A methionine on a helix of the target, with a phenylalanine to one side and an arginine to the other, marks a site where oily and charged surfaces meet. The target is a trigger factor C-terminal domain-containing protein from the Parcubacteria group, and the binder is a nanobody, numbered sequentially rather than by an antibody scheme.

Target sequence: MEDVIATYVAELLTKAGIDALPEEFKKDYLQKLRAEVEQRLGIMALGELDEDGLKKFEQIMRENETPDQKMLLEFFNKEIPDFEAKVKKTLAQFSEEFLSSAAKLMDLKKAE

Starting nanobody: DVQLVESGGGLVQPGGSLRLSCAYSGSLSYPSFLDWYRQAPGKERELVAGISSASNSKADSTNYADSVKGRFTISRDSAKNTVYLQMNSLKPEDTAVYYCNAKEWPFLSVDAYWGQGTQVTVSS

The two are predicted to dock like this:
């Protein structure tokens, strides 16, 4: 399975100008940023489930020792209307917030 | 990464009680799932009891296998990074290796962590 999130995060680091760092340093930061992106997507997915959908999600996690990616993707596509579009929107919002953080810090420095 | 260490297993007579503990390292992300599984000789590993936390503001959700309902109680002490399984009215069919399992779900991936297991033997 292609890792769309890893590609997304790598491109985001390039836009932020962080890709010039030593490879070991960049690998660690990429892993941390990936985890944050995945957490944001997870929060979105759970927030879009209604109460019945949340009960089904908990049942999947309890009935399976290690639910695989296909099982979870099929579940979310079934239970969340327009799930792929919501994923894309969430990633776009994350990109905007991430890249604007540096700009906001520069604005704060100018105001002092 | 999460490391899990079970303790509290042993030999007990039928009708007796044991309390299993599972200490885990670090903080689990949200939602978190902490489960006890068991595997008897010649059998597949099965879920015994589970506890999950959907949010900081909601009470934990628990689940039990039919074979242990009313006899076993799962509980969690997040301040001590420990989950417990109180086992009462033990039967010979409860004899198994008991494993602690933690799941973190960041999105479409599930990171699962397992302890090494603790032996429970119920025999007269």
């Amino acid at each position: 399975m292609e890792d769309v999130i890893a590609t997304y995060v790598a491109e985001l680091l390039t836009k932020a100008g962080i890709d010039a760092l030593p490879e070991e340093f960049k690998k660690d930061y990429l892993q941390k940023l990936r985890a944050e992106v995945e957490q944001r997507l997870g929060i979105m997915a759970l927030g879009e489930l209604d109460e019945d959908g949340l009960k089904k999600f908990e049942q999947i996690m309890r009935e399976n020792e290690t639910p695989d990616q296909k099982m979870l993707l099929e579940f979310f596509n079934k239970e969340i209307p327009d799930f792929e579009a919501k994923v894309k929107k969430t990633l776009a919002q994350f990109s905007e917030e991430f890249l604007s953080s540096a700009a906001k810090l520069m604005d704060l420095k100018k105001a002092e | 990464d999460v490391q899990l260490v079970e303790s509290g297993g042993g030999l007990v007579q039928p009708g007796g009680s044991l309390r299993l503990s599972c200490a885990y390292s670090g903080s689990l992300s949200y939602p978190s799932f902490l489960d006890w599984y068991r595997q008897a000789p010649g059998k597949e590993r099965e879920l015994v009891a589970g506890i999950s936390s959907a949010s900081n503001s909601k009470a934990d959700s628990t689940n039990y296998a039919d074979s242990v309902k009313g006899r076993f109680t799962i509980s969690r002490d997040s301040a001590k990074n420990t989950v417990y399984l109180q086992m009462n009215s033990l039967k010979p069919e409860d004899t198994a290796v008991y494993y602690c399992n933690a799941k973190e779900w960041p999105f479409l991936s599930v990171d699962a962590y397992w302890g090494q297991g603790t032996q429970v033997t119920v025999s007269s």

Structures and outcomes alike are computed, so the effect of each substitution is a prediction and not a measurement.

That methionine, Met61, initially touches the binder's Phe33, Lys103, Trp105 and Val110. Each step alters the template, the best design so far, and is compared with it.

The first step puts aspartate in place of Val110 in the binder's CDR3 and comes out behind in the prediction. Valine rests against the target's Met61 and Pro67, a nonpolar surface that probably compensates a carboxylate poorly for lost water. The variant cannot be placed reliably, so its contacts are unknown.

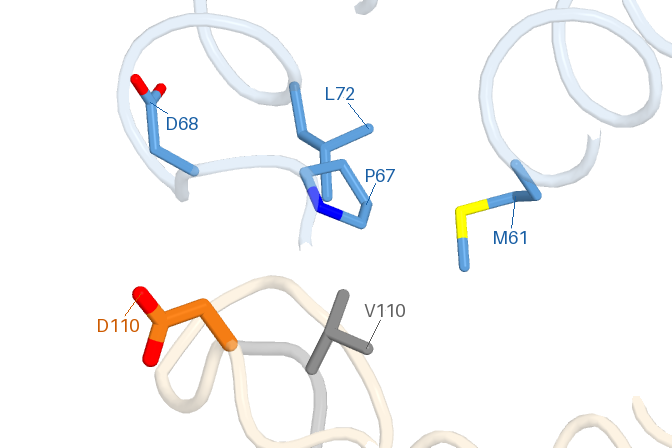
Aspartate in place of Val110, with the old side chain gray, the new one orange, and target residues Met61, Pro67, Asp68 and Leu72 blue. In every panel, a dashed line is a polar contact in that particular model; the description keeps to bonds found in a majority of the models.

Lysine in place of Phe107, with aspartate in place of Leu108, is predicted to destabilize the complex. The original CDR3 pair covers a largely hydrophobic patch including the target's Leu41, Leu73, Phe76 and Phe83. Charges plausibly suit it badly, but no dependable arrangement emerges, and neither substitution can be blamed alone.

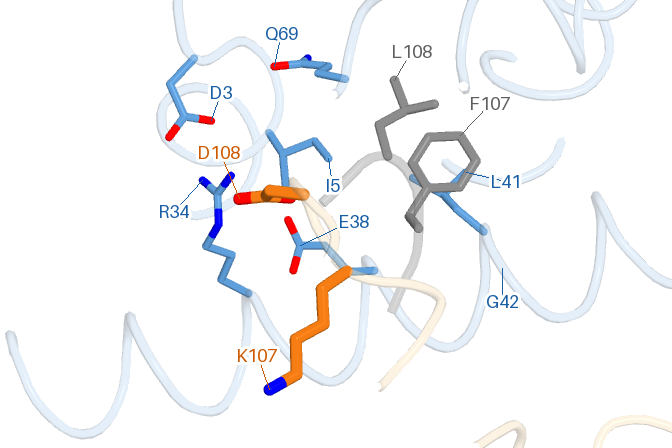
Lysine and aspartate in place of Phe107 and Leu108, overlaid on the earlier pose near target Glu38, Leu41 and Gln69.

Glycine in place of Asp111 and asparagine in place of Ala112, also in CDR3, leave the prediction essentially unchanged. Position 111 makes no lasting contact either way, while Asn112 hydrogen-bonds to the backbone of the target's Glu65. Packing lost elsewhere may offset that gain, and the template stands.

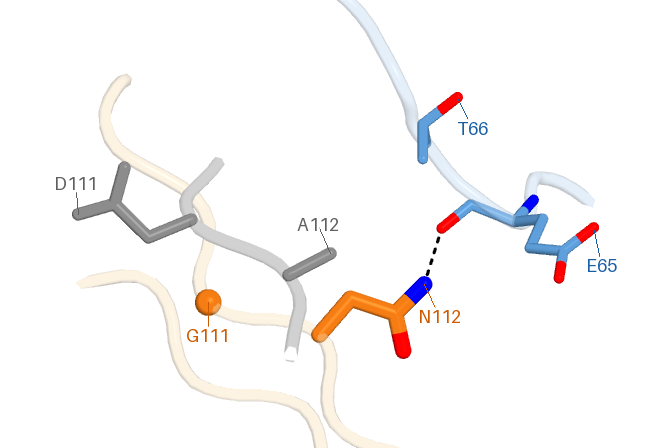
Glycine and asparagine in place of Asp111 and Ala112, beside target Glu65 and Thr66.

Valine in place of Ile51 in CDR2 is computed to be neutral and is set aside. Both side chains only graze the target's Arg62, so removing a carbon apparently matters little.

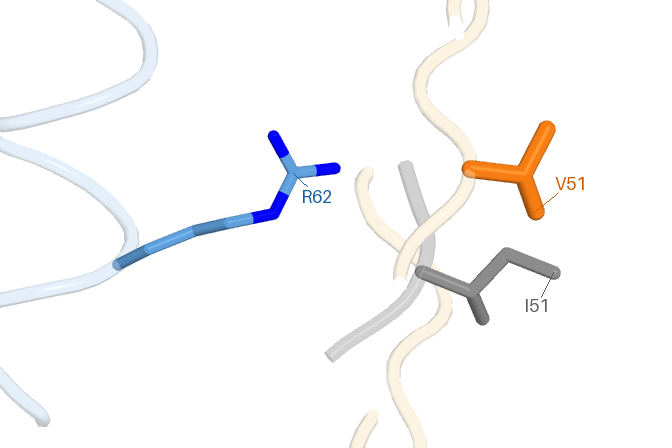
Valine in place of Ile51, near target Arg62.

Next door, threonine in place of Ser52 comes out ahead in the prediction. Serine hydrogen-bonds to the target's Arg62, whereas threonine bonds to Glu58 and also packs against it. The added methyl group may help seat the hydroxyl against this helix. Thr52 enters the template.

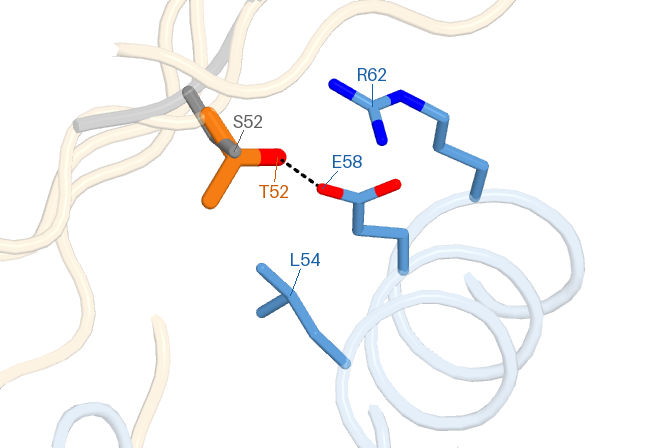
Threonine in place of Ser52, with the old binder overlaid on the new pose, near target Leu54, Glu58 and Arg62.

Leucine in place of Phe33 in CDR1, with glycine in place of Pro106 in CDR3, is predicted to stabilize the complex. Phenylalanine touches the target's Phe57, Glu58 and Met61, while leucine keeps only Met61. Position 106 skims the target's Glu38 before and after. These contacts do not explain the gain, and both substitutions are carried forward.

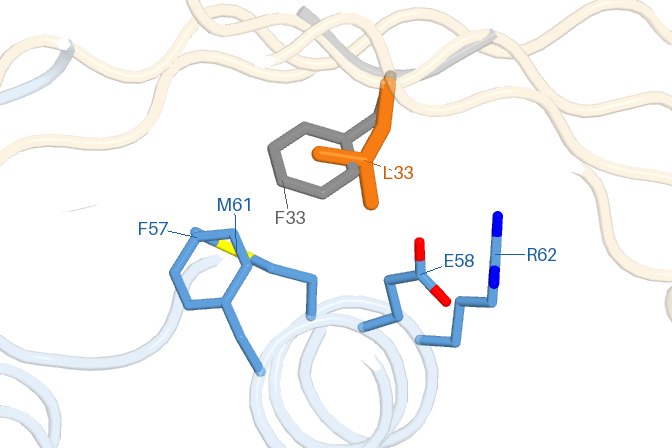
Leucine in place of Phe33, near target Phe57, Glu58, Met61 and Arg62.

With valine in place of Ala54 in CDR2, the prediction stays level. Valine keeps alanine's contact with the target's Leu46 and also reaches Leu54, but the extra packing brings no evident benefit, and alanine stays.

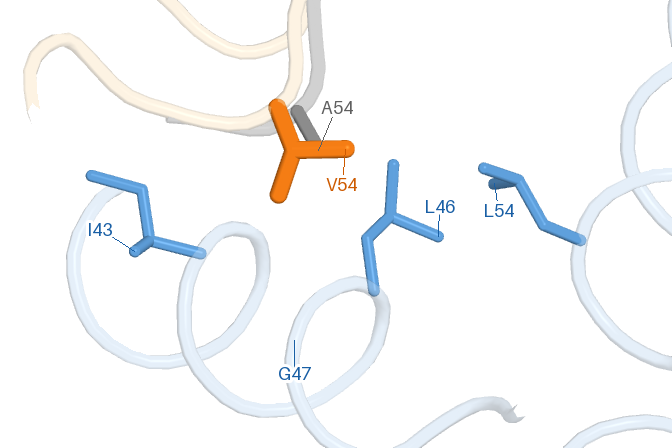
Valine in place of Ala54, near target Leu46 and Leu54.

Threonine in place of Tyr30 in CDR1 and serine in place of Lys103 in CDR3 are together computed to be strongly unfavorable. Thr30 preserves a backbone hydrogen bond to the target's Gln39 but gives up packing on Ile43. Lysine lies along the target's Met61 and Glu65 and bonds to the Met61 backbone, all of which serine loses. Either shortening could account for the cost.

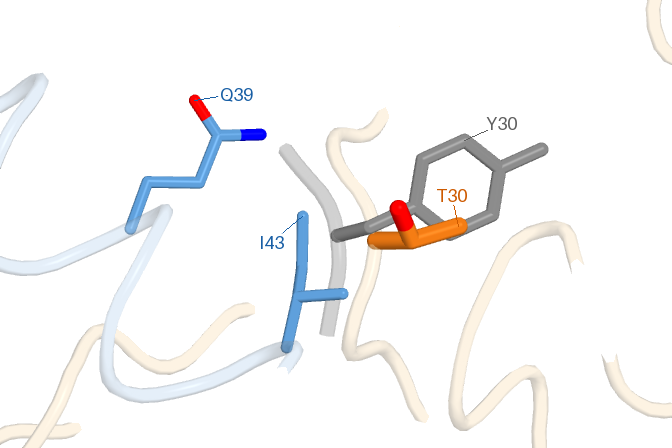
Threonine in place of Tyr30, beside target Gln39 and Ile43.

Glutamate in place of Asp35 in CDR1 comes out far behind in the prediction. Both acids form a salt bridge with the target's Arg62, and glutamate even packs against it, but the binder's Lys103 loses its bond to the target's Met61 backbone. The extra methylene may disturb a closely fitted polar network, showing that conserving charge need not conserve geometry.

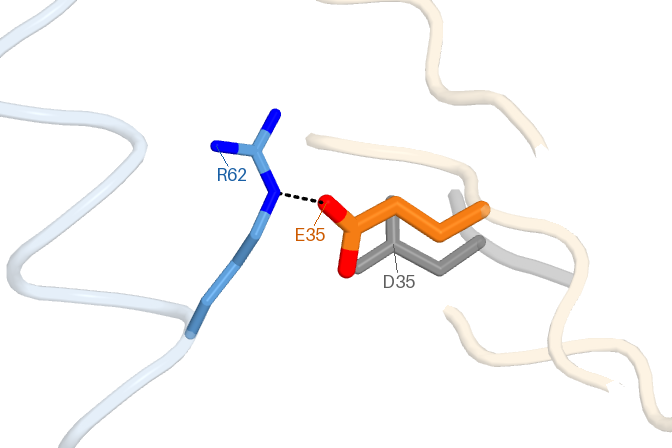
Glutamate in place of Asp35, beside target Arg62.

Tyrosine in place of Pro31, also in CDR1, is computed to be favorable. Proline touches the target's Gly42, Ile43 and Leu46, whereas tyrosine extends from Leu46 to Phe57 and Met61. The binder's Tyr30 meanwhile gains packing on the target's Gln39, Gly42 and Leu46. An aromatic ring spanning neighboring helices is a likely source of the gain, and Tyr31 joins the template.

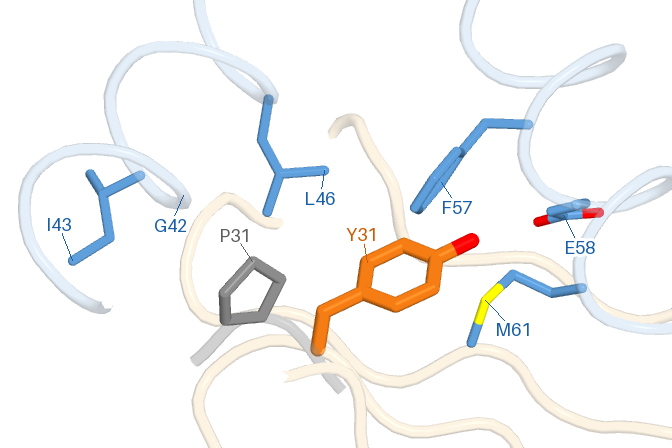
Tyrosine in place of Pro31, among target Gly42, Ile43, Leu46, Phe57 and Met61.

Isoleucine in place of Ala54, paired with asparagine in place of Ala112, makes no appreciable difference to the prediction. Ala54 now lacks a steady contact, and isoleucine merely brushes the target's Leu46. Asn112 again hydrogen-bonds to the target's Glu65, perhaps only replacing bonds to water. Neither is kept.

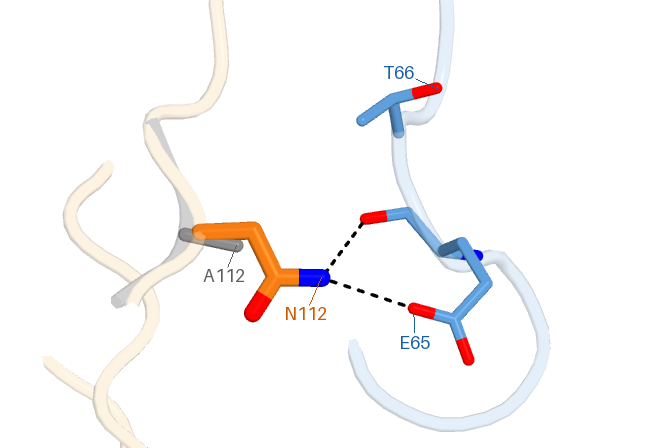
Asparagine in place of Ala112, beside target Glu65 and Thr66.

Aspartate in place of Tyr31, with leucine in place of Ser109 in CDR3, is predicted to destabilize the complex. Leucine picks up the target's Gln69, but aspartate retains only Leu46, and the binder's Tyr30 loses much of its packing. The missing ring is the likelier cause, although this step does not separate the two.

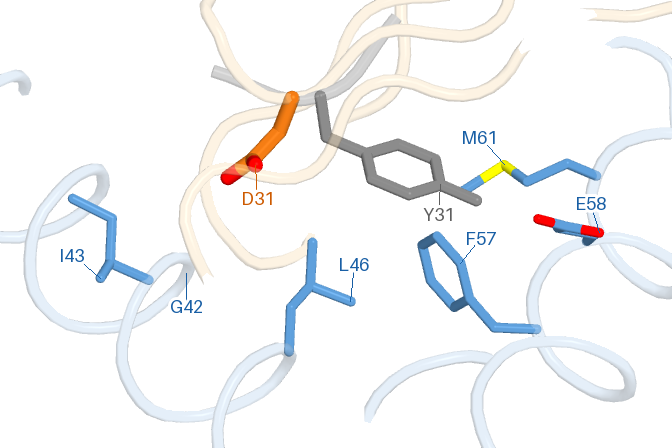
Aspartate in place of Tyr31, near target Gly42, Ile43, Leu46, Phe57 and Met61.

Valine in place of Tyr30 and arginine in place of Gly106 come out ahead in the prediction. Valine covers the same target residues as tyrosine, namely Gln39, Gly42, Ile43 and Leu46, and the binder's Trp105 gains the target's Ala45. Arginine could be attracted to the target's Glu38 but hardly touches it. The cause remains uncertain, and both pass into the template.

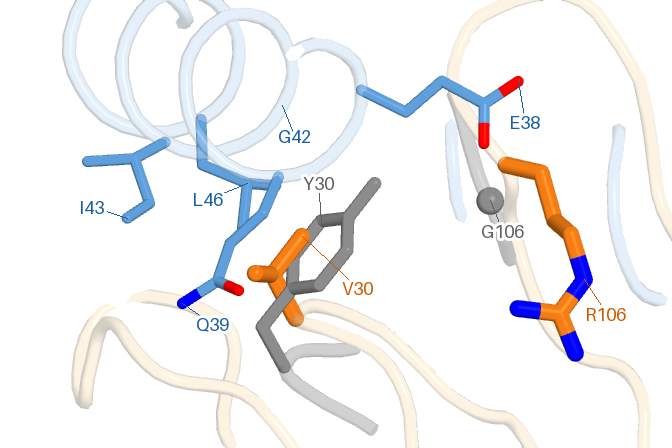
Valine and arginine in place of Tyr30 and Gly106, near target Glu38, Gln39, Ile43 and Leu46.

Aspartate in place of Tyr31, now made alone, is computed to be strongly unfavorable. Its contacts with the target's Phe57 and Met61 vanish, and the binder's Val30 loses most of its packing. A short, charged side chain apparently can neither fill this hydrophobic space nor support its neighbor.

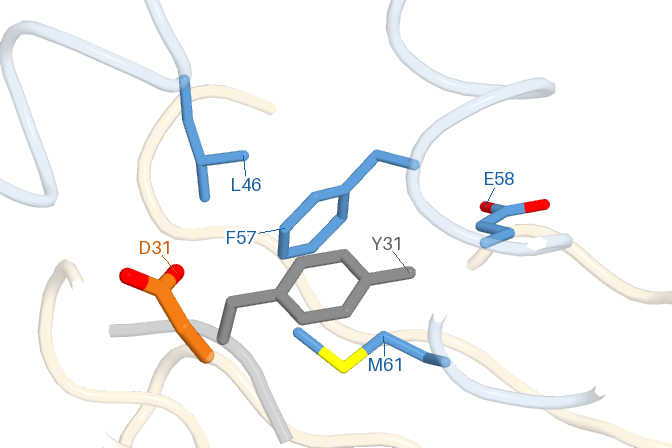
Aspartate in place of Tyr31, facing target Leu46, Phe57, Glu58 and Met61.

Arginine in place of Ser57 in CDR2, with asparagine in place of Ala112, runs about even with the template in the prediction. Where serine has no steady partner, arginine forms a salt bridge with the target's Glu51, and asparagine again finds the Glu65 backbone. Such polar pairs may barely repay the cost of shedding water, and neither is adopted.

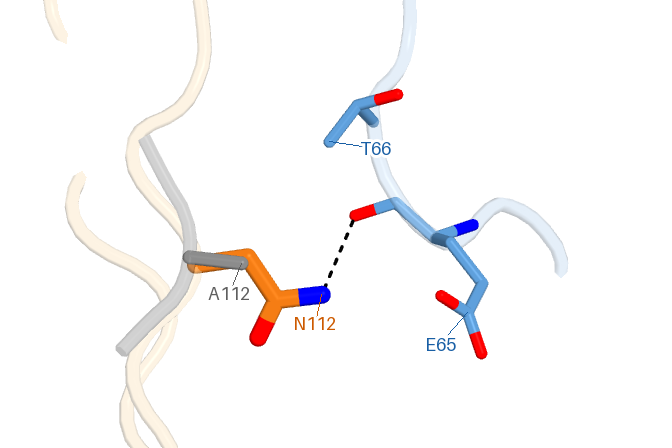
Asparagine in place of Ala112, next to target Glu65 and Thr66.

Arginine in place of Ser57, this time with threonine in place of Ser109, comes out behind in the prediction. Arginine pairs with the target's Glu51 and leans on Leu54, while threonine, like serine, only grazes Leu72. The previous step casts suspicion on threonine, but the contacts offer no clear explanation.

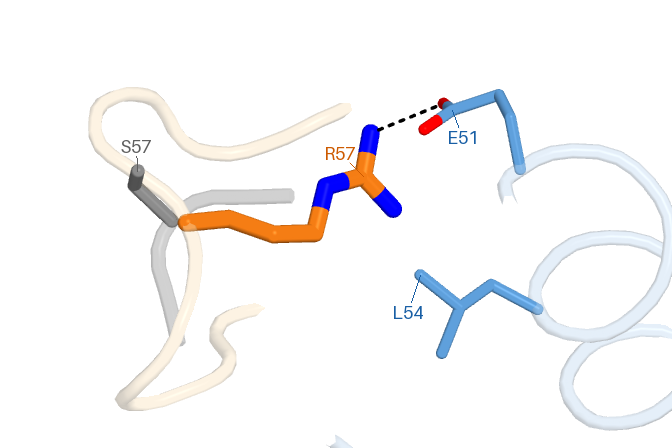
Arginine in place of Ser57, near target Glu51 and Leu54.

The best design is therefore the template carrying Val30, Tyr31, Leu33, Thr52 and Arg106, which comes out far ahead of the starting nanobody in the prediction, with a confidently modelled interface.

Final sequence: DVQLVESGGGLVQPGGSLRLSCAYSGSLSVYSLLDWYRQAPGKERELVAGITSASNSKADSTNYADSVKGRFTISRDSAKNTVYLQMNSLKPEDTAVYYCNAKEWRFLSVDAYWGQGTQVTVSS

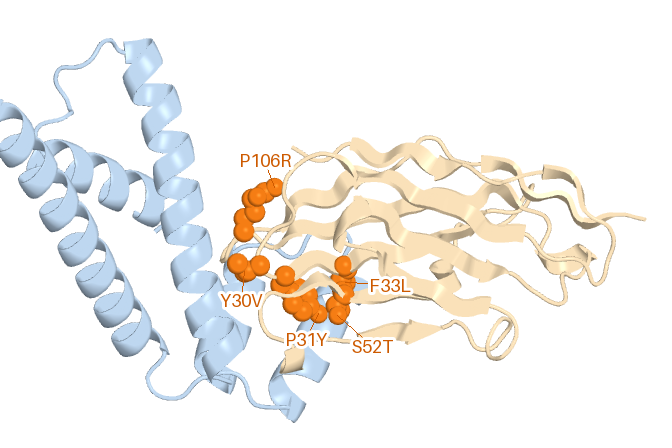
The whole final complex, with the target pale blue, the binder pale orange, and side chains that differ from the start as orange spheres.

Against this target, the predictions favor hydrophobic coverage of the helices. The binder's aromatic Tyr31 and Trp105 share the target's Leu46, Phe57 and Met61, while its nonpolar Val30, Leu33, Phe107, Leu108 and Val110 cover the surrounding surface. Polar positions appear to need a particular shape: aspartate at 35 for the target's Arg62, threonine over serine at 52, and probably a long lysine at 103 to reach the target's backbone at Met61 and Asn64.

The predictions disfavor aspartate at binder positions 31 and 110, charges at 107 and 108 together, a longer acid at 35, and small polar residues at 30 and 103 together. Added contacts from positions 54, 57 and 112 bring no computed advantage in the combinations tried.